The target is a bacterial winged helix-turn-helix transcriptional regulator: MFGENGEKNQSDAKRASRILECLSSPIRLLIVCSLIDGAKNVSAFTSKIGTTKGNISQHLRILEDNGILESEKKGNKVFYSIKNKKIIKLIKEVKKVCQKEKL

The starting binder is a nanobody, numbered sequentially along its chain: DVQLQESGGGLVQAGGSLRLSCAASGSTLFIPSMGWWRQAPGKEREFVARIAVLGNKELADSVKGRFTISIDSAENTLALQMNRLKPEDTAVYYCFADVYRDYWGQGTQVTVSS

Predicted structure:
Amino acid sequence: MFGENGEKNQSDAKRASRILECLSSPIRLLIVCSLIDGAKNVSAFTSKIGTTKGNISQHLRILEDNGILESEKKGNKVFYSIKNKKIIKLIKEVKKVCQKEKL
Amino acid sequence: DVQLQESGGGLVQAGGSLRLSCAASGSTLFIPSMGWWRQAPGKEREFVARIAVLGNKELADSVKGRFTISIDSAENTLALQMNRLKPEDTAVYYCFADVYRDYWGQGTQVTVSS
């Protein structure tokens, strides 16, 4: 009966796939790179990444829902930070795979 | 951990043109945006232009219509094309990269004679 080992392996693969899907967006990659030194609110990303506040907010929500980021409300602003710091190491390895640095 | 190297500065007569370049190296992270600031003698640094890696461009009002910011795909470098230069454009021009913090180049002198 293959069910138990196959079910556990499929659950691990689904978890990994969800993390990779979260990082497959150029915008979400850039958001995470921008948060390495600490928490920031949505306005820190709009001109830096070059997209709308609404689009940034949608991507921040995706990253939070999937456990990459966490948030804290301070006054009337929401601040996001990296929850799973192992993501930083992963992004750096992806950068190395590109073989040349890019602008 | 980002190293920035500017080139292309120099002396030019008013009405002339210059093209600045900036090469980035050493980065272990993806760079969201790059751009240019300038500093004239006795003045604070002022923003000139920015390009986000996803394509959006922003230019200071004082240079709109005269300056163009771009990525030079052949050289894989940031470029600033400066046309119809005025003596008031005289400054040290600094390349910057905006990641989680600001990274700066050493600067290149642009001098516009009247």
């Amino acid at each position: 009966m293959f069910g138990e080992n196959g079910e556990k392996n499929q659950s691990d693969a689904k978890r990994a796939s969800r993390i990779l899907e979260c990082l497959s967006s150029p915008i979400r990659l850039l958001i995470v790179c921008s948060l390495i030194d600490g928490a920031k609110n949505v306005s820190a990303f709009t001109s830096k990444i070059g997209t709308t506040k609404g689009n940034i907010s949608q991507h921040l929500r995706i990253l939070e829902d999937n456990g990459i980021l966490e948030s804290e409300k301070k006054g009337n602003k929401v601040f996001y930070s990296i929850k799973n710091k192992k993501i930083i190491k992963l992004i750096k390895e992806v950068k190395k795979v590109c073989q040349k640095e890019k602008l | 951990d980002v190293q920035l190297q500017e080139s292309g500065g120099g002396l030019v007569q008013a009405g002339g043109s210059l093209r600045l370049s900036c090469a980035a190296s050493g980065s272990t992270l993806f760079i969201p945006s790059m751009g240019w600031w300038r500093q004239a003698p006795g003045k604070e640094r002022e923003f000139v232009a920015r390009i986000a890696v996803l394509g959006n461009k922003e230019l200071a009002d004082s240079v709109k219509g005269r300056f163009t910011i771009s990525i030079d795909s052949a050289e894989n470098t940031l470029a600033l094309q400066m046309n119809r230069l005025k003596p008031e454009d005289t400054a040290v021009y600094y390349c910057f990269a905006d990641v989680y913090r600001d990274y700066w180049g050493q600067g290149t002198q642009v001098t516009v004679s009247s």

All structures and binding outcomes here are predictions, with no affinity measurements behind them.

What do the binder substitutions P32T and Y100R do to the starting design?

Result: A large predicted loss. Originally, P32 in CDR1 rests against target L30 and K48, while Y100 in CDR3 lies across target S34, I36 and D37 and makes a backbone hydrogen bond to target K40. Both rings may provide a shape their replacements lack, but the variant has no reliable placement to confirm this.

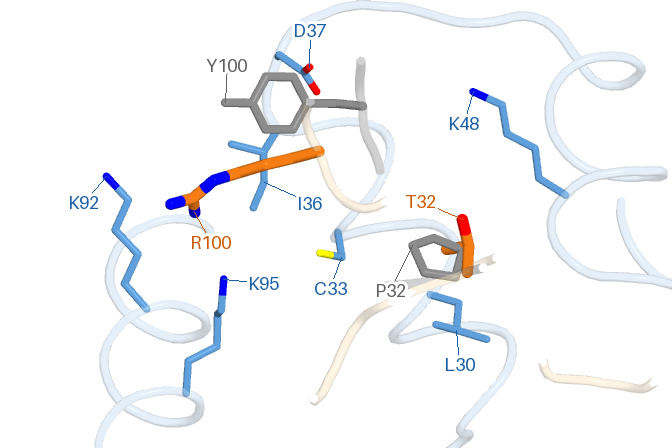
P32T and Y100R near target L30, I36, D37 and K48, with old side chains gray, new ones orange and target residues blue. These views use one predicted model apiece and draw its polar contacts as dashes; only those that persist from model to model count as bonds in the text.

How does F30E with I31V fare?

Result: The modelled interaction gets much weaker. Binder F30 nestles among target helix residues C33, I91, V94 and K95, whereas binder I31 only grazes target L30. A charge in that largely nonpolar patch is the likelier problem, though the substitutions are not tested separately.

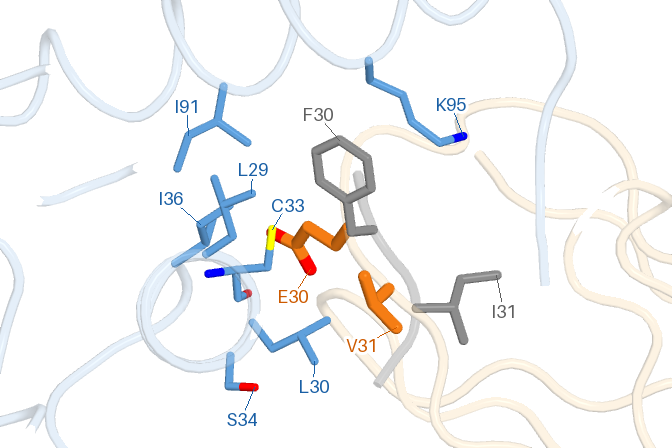
F30E and I31V overlaid on the earlier pose, near target L30, C33, I91 and K95.

What if two CDR1 neighbours become valine, through P32V and S33V?

Result: Predicted binding falls sharply, and no convincing complex emerges. Both original residues touch target K48, and the proline also meets target L30. Adjacent branched side chains may change the loop's preferred shape.

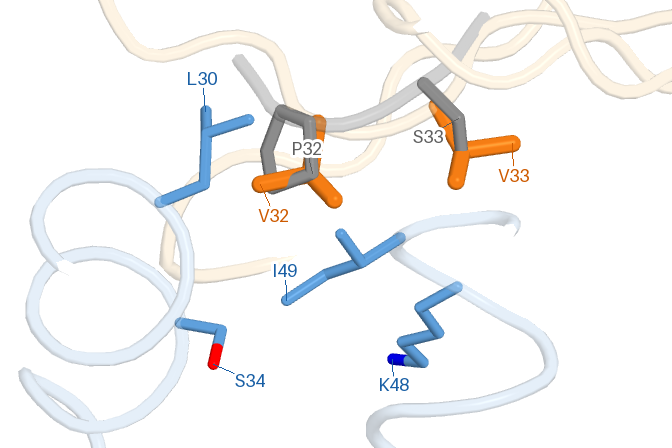
P32V and S33V beside target L30, S34, K48 and I49.

What comes of R50Q and A52G in CDR2?

Result: The pair brings a large predicted loss. Binder R50 starts with a hydrogen bond to target S47, and binder A52 sits against target I49. Shortening both could loosen the hold on this target loop, although the new contacts are uncertain.

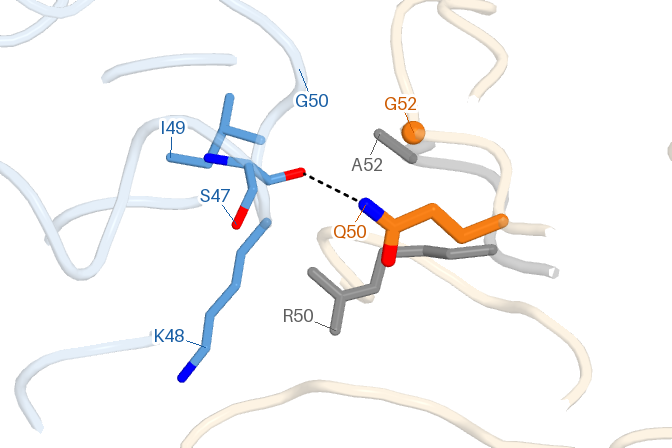
R50Q and A52G along target S47 to G50.

How do M34I and D98S affect the interaction?

Result: It becomes far weaker in the model. Binder M34 touches target L103, and binder D98 forms a salt bridge with target K48. Neutral serine cannot keep that charge pairing, a plausible cost, but M34I may also contribute.

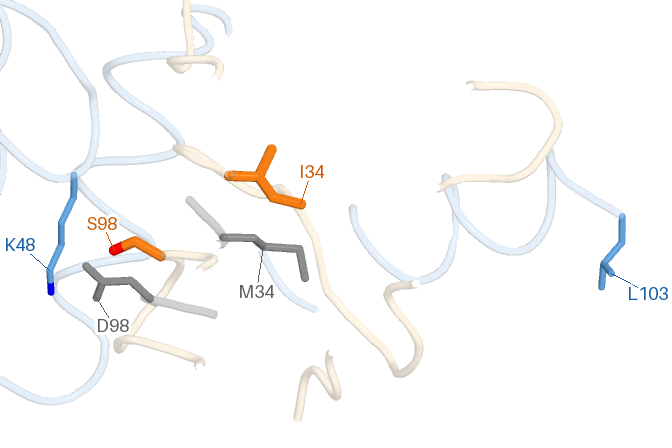
D98S and M34I with target K48 and L103.

What happens with G26F and A52K?

Result: A steep predicted loss, without a dependable pose. G26 in the binder's CDR1 has no consistent target partner, while A52 adjoins target I49. A long, charged lysine may fit poorly there, or replacing glycine may strain CDR1.

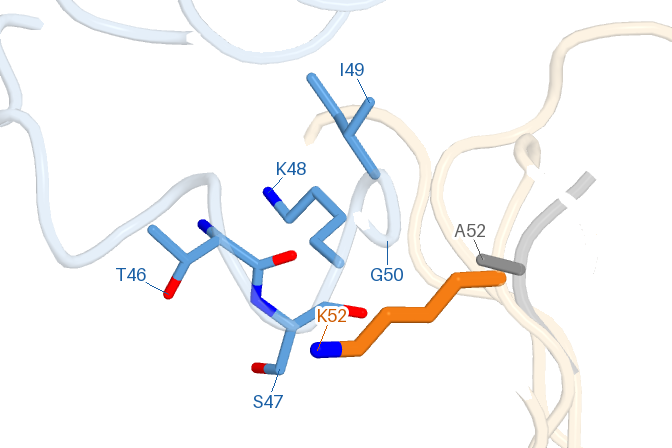
A52K superimposed on the earlier pose, beside target T46 to G50.

What about G26L with Y100M?

Result: The modelled interaction weakens greatly. Flexible methionine may be a poor substitute for tyrosine's broad face over target S34, I36 and D37. The variant cannot be placed securely, however, and losing the binder's glycine could also matter.

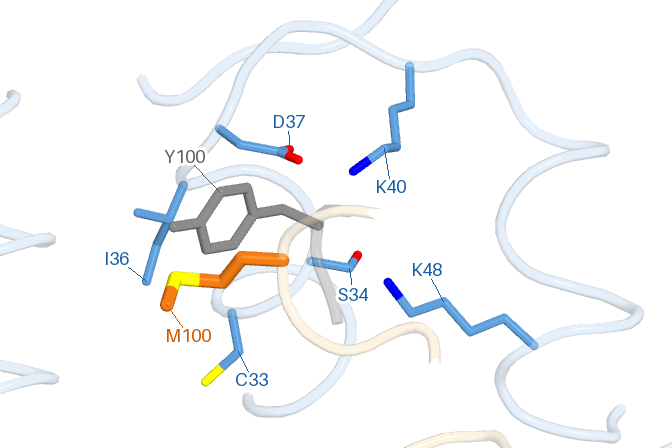
Y100M near target S34, I36, D37 and K40.

Where do L29D and V99Y take the design?

Result: To a large predicted loss. Binder L29 contacts target C33, I36 and K92, and binder V99 makes a backbone hydrogen bond to target K48. Aspartate may be costly to bury and tyrosine may crowd CDR3, but no trustworthy structure separates these possibilities.

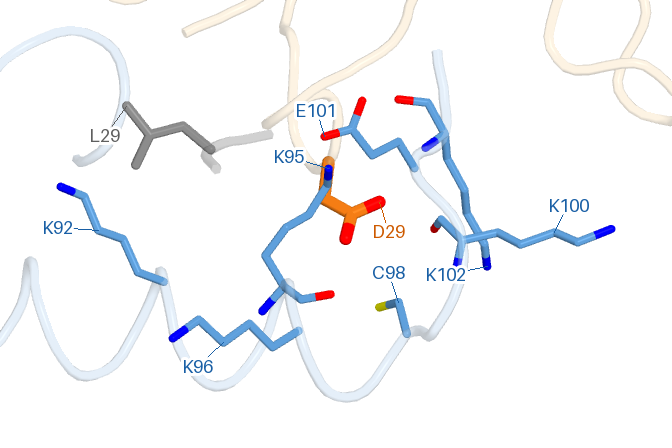
L29D overlaid on the earlier pose, with target K92, K95 and C98.

What does L54N do on its own?

Result: Predicted binding is much weaker. L54 in the binder's CDR2 leans on target helix residues I27 and L30. Asparagine is similar in size but polar, so this patch probably favors a hydrophobic partner.

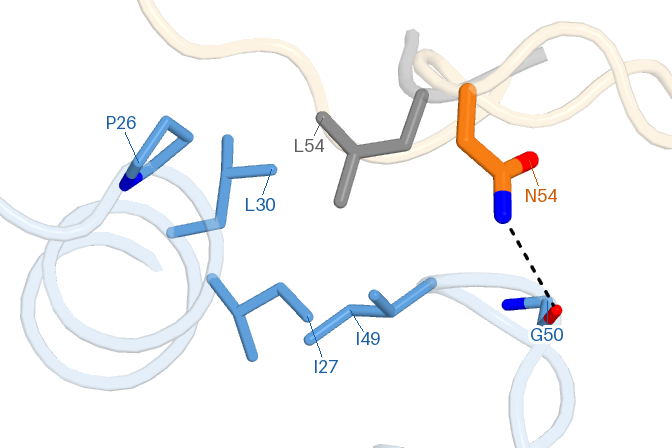
L54N beside target P26, I27 and L30.

How does L29V alone compare?

Result: A predicted gain, making this variant the current lead. Valine keeps leucine's contacts with target C33, I36 and K92, and neighbouring binder F30 now also reaches the target's L29 and C98. A smaller side chain that stays nonpolar may let the aromatic ring settle more fully between the helices.

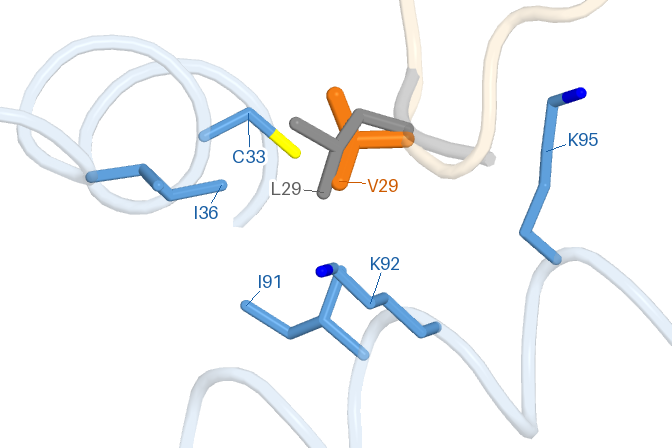
L29V among target C33, I36, I91, K92 and K95.

With L29V carried forward, what does E58Y do?

Result: The modelled interaction gets far weaker, and the binder's position becomes uncertain. E58 in CDR2 only brushes target S47, so its contacts do not explain so large an effect.

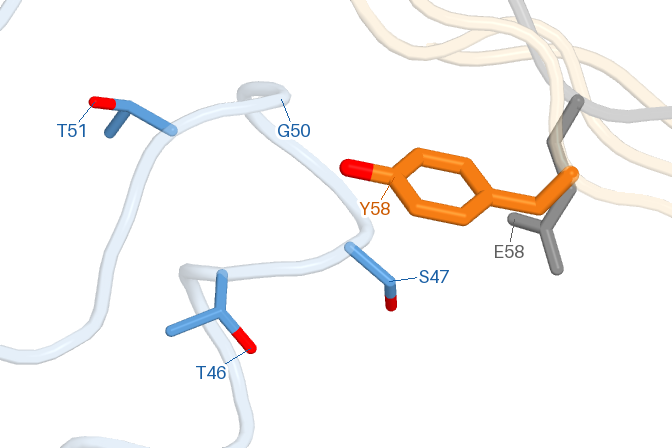
E58Y near target T46, S47, G50 and T51.

What follows when N56Y and V99L are added to the current lead?

Result: The modelled interaction gets stronger, and both substitutions join L29V in the current lead. Binder Y56 lies against target G50, as the asparagine does. Binder L99 keeps the backbone hydrogen bond to target K48 and newly reaches target C33, while binder S33 loses its packing against K48. Leucine's longer nonpolar reach may help, but neither substitution can be credited alone.

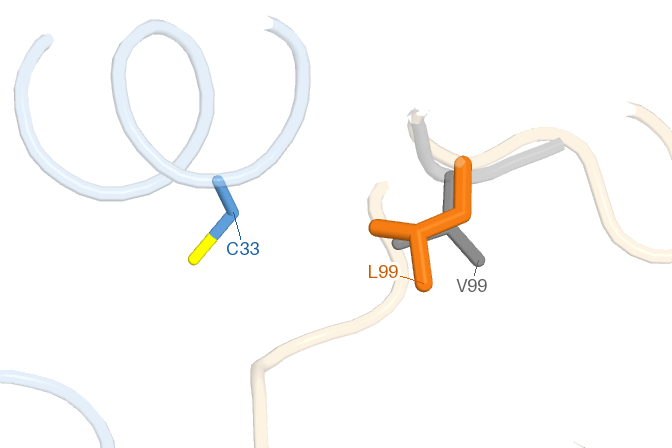
V99L beside target C33.

How does this lead respond to P32Y?

Result: With a large predicted loss and no settled pose. The binder's compact proline fits against target L30 and K48, where tyrosine adds bulk and removes a backbone constraint. Together with the threonine and valine variants, this single substitution suggests that proline's particular shape matters.

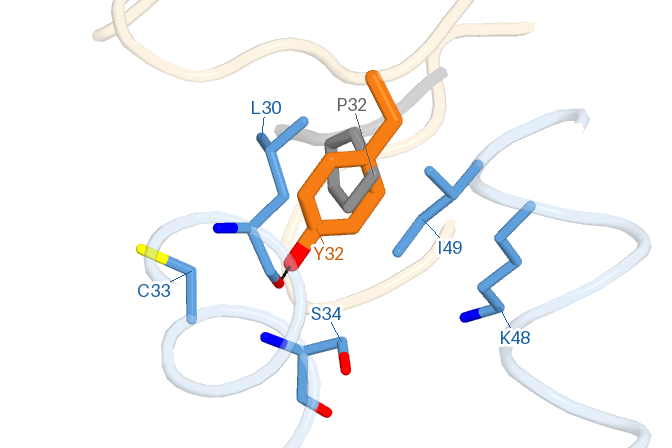
P32Y near target L30, C33, K48 and I49.

What is the effect of P32L with Y56Q?

Result: Predicted binding drops heavily. The variant replaces both the proline beside target L30 and K48 and the aromatic ring at target G50. Nonpolar character alone may not suffice at binder position 32, though Y56Q clouds that inference.

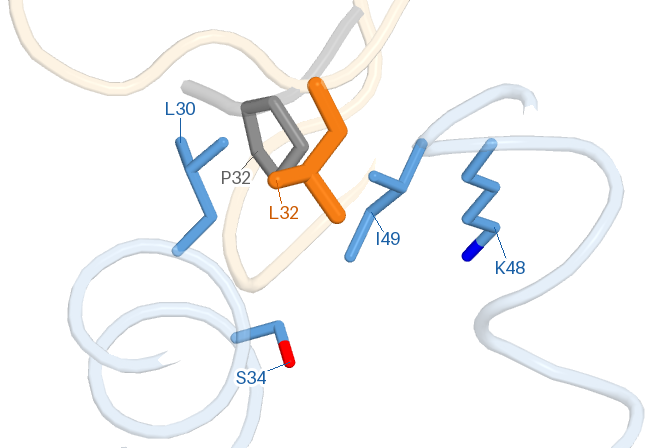
P32L near target L30, S34, K48 and I49.

How do S27N and Y56R fare together?

Result: They give a large predicted loss. Binder R56 still meets target G50, but binder N27 loses the backbone hydrogen bond to target K95 and only skims K95 and Q99. Binder T28 leaves target K92, and binder V29 trades target C33 and I36 for K95, C98 and Q99. CDR1 appears to slip from its nonpolar seat, though either substitution could be responsible.

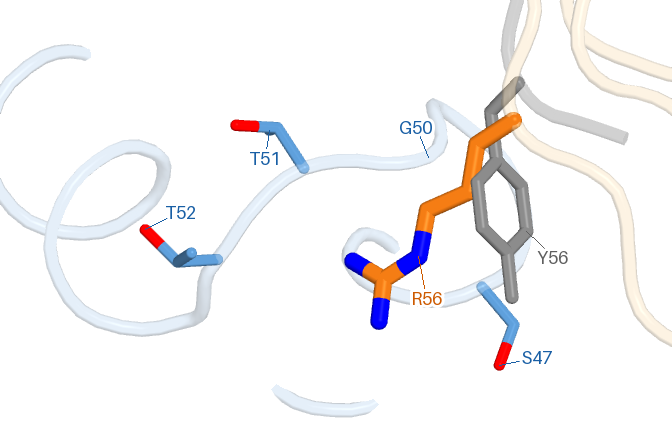
Y56R beside target S47, G50, T51 and T52.

What do R50Q and Y100I do to the current lead?

Result: They bring a large predicted loss, with no reliable placement. In the lead, binder R50 has only marginal contact with target S47 and K48, while binder Y100 covers target S34, I36 and D37. Losing the aromatic face is the likelier cost, although position 100 is never changed alone.

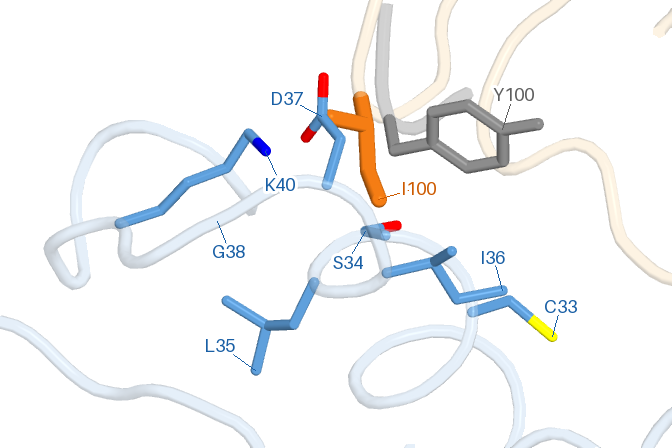
Y100I overlaid on the earlier pose, near target S34, I36, D37 and K40.

What does S33K change?

Result: The modelled interaction becomes much weaker. Binder S33 hydrogen-bonds to the backbone of target K48, whereas lysine lies against K48 and bonds to target S47, including its backbone. The backbone hydrogen bond to target K95 passes from binder S27 to binder A74, and binder F30 loses target V94 and C98. Accommodating the long side chain seems to disturb CDR1 more than the new bonds repay.

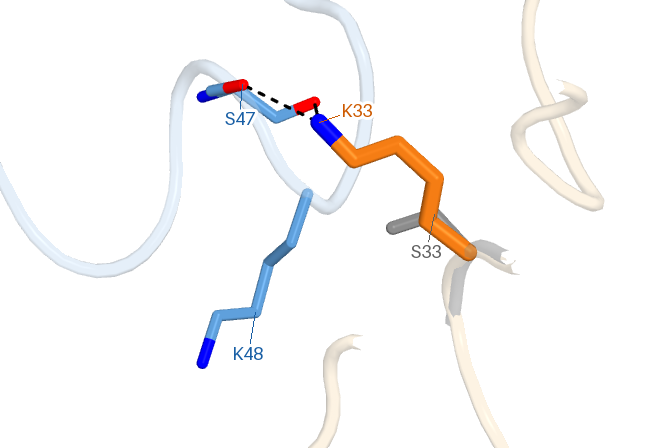
S33K beside target S47 and K48.

The best design overall carries L29V, N56Y and V99L, and shows a large predicted gain over the start, with moderate confidence in its modelled interface: DVQLQESGGGLVQAGGSLRLSCAASGSTVFIPSMGWWRQAPGKEREFVARIAVLGYKELADSVKGRFTISIDSAENTLALQMNRLKPEDTAVYYCFADLYRDYWGQGTQVTVSS

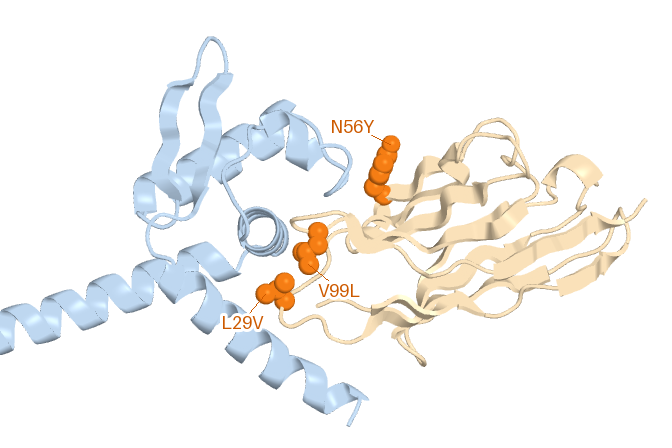
The final complex, with the target pale blue, the binder pale orange and the side chains changed by L29V, N56Y and V99L as orange spheres.

What does this target want from a binder?

The predictions favor nonpolar side chains against the target's helices: a compact valine at binder position 29, phenylalanine at 30 among target C33, I91 and V94, and leucine at 54 on target I27 and L30. Around target K48, they favor keeping the binder's proline at 32, small serine at 33 and, less certainly, the aspartate at 98 that supplies a salt bridge. Binder Y56 and L99 are favored as a pair, and every variant lacking Y100 does worse, though each also carries another substitution.

The predictions argue against a polar residue at binder position 54, added bulk at 32 or 33, and tyrosine at 58. Paired substitutions also caution, more tentatively, against negative charge at 29 or 30 and large side chains in place of binder G26.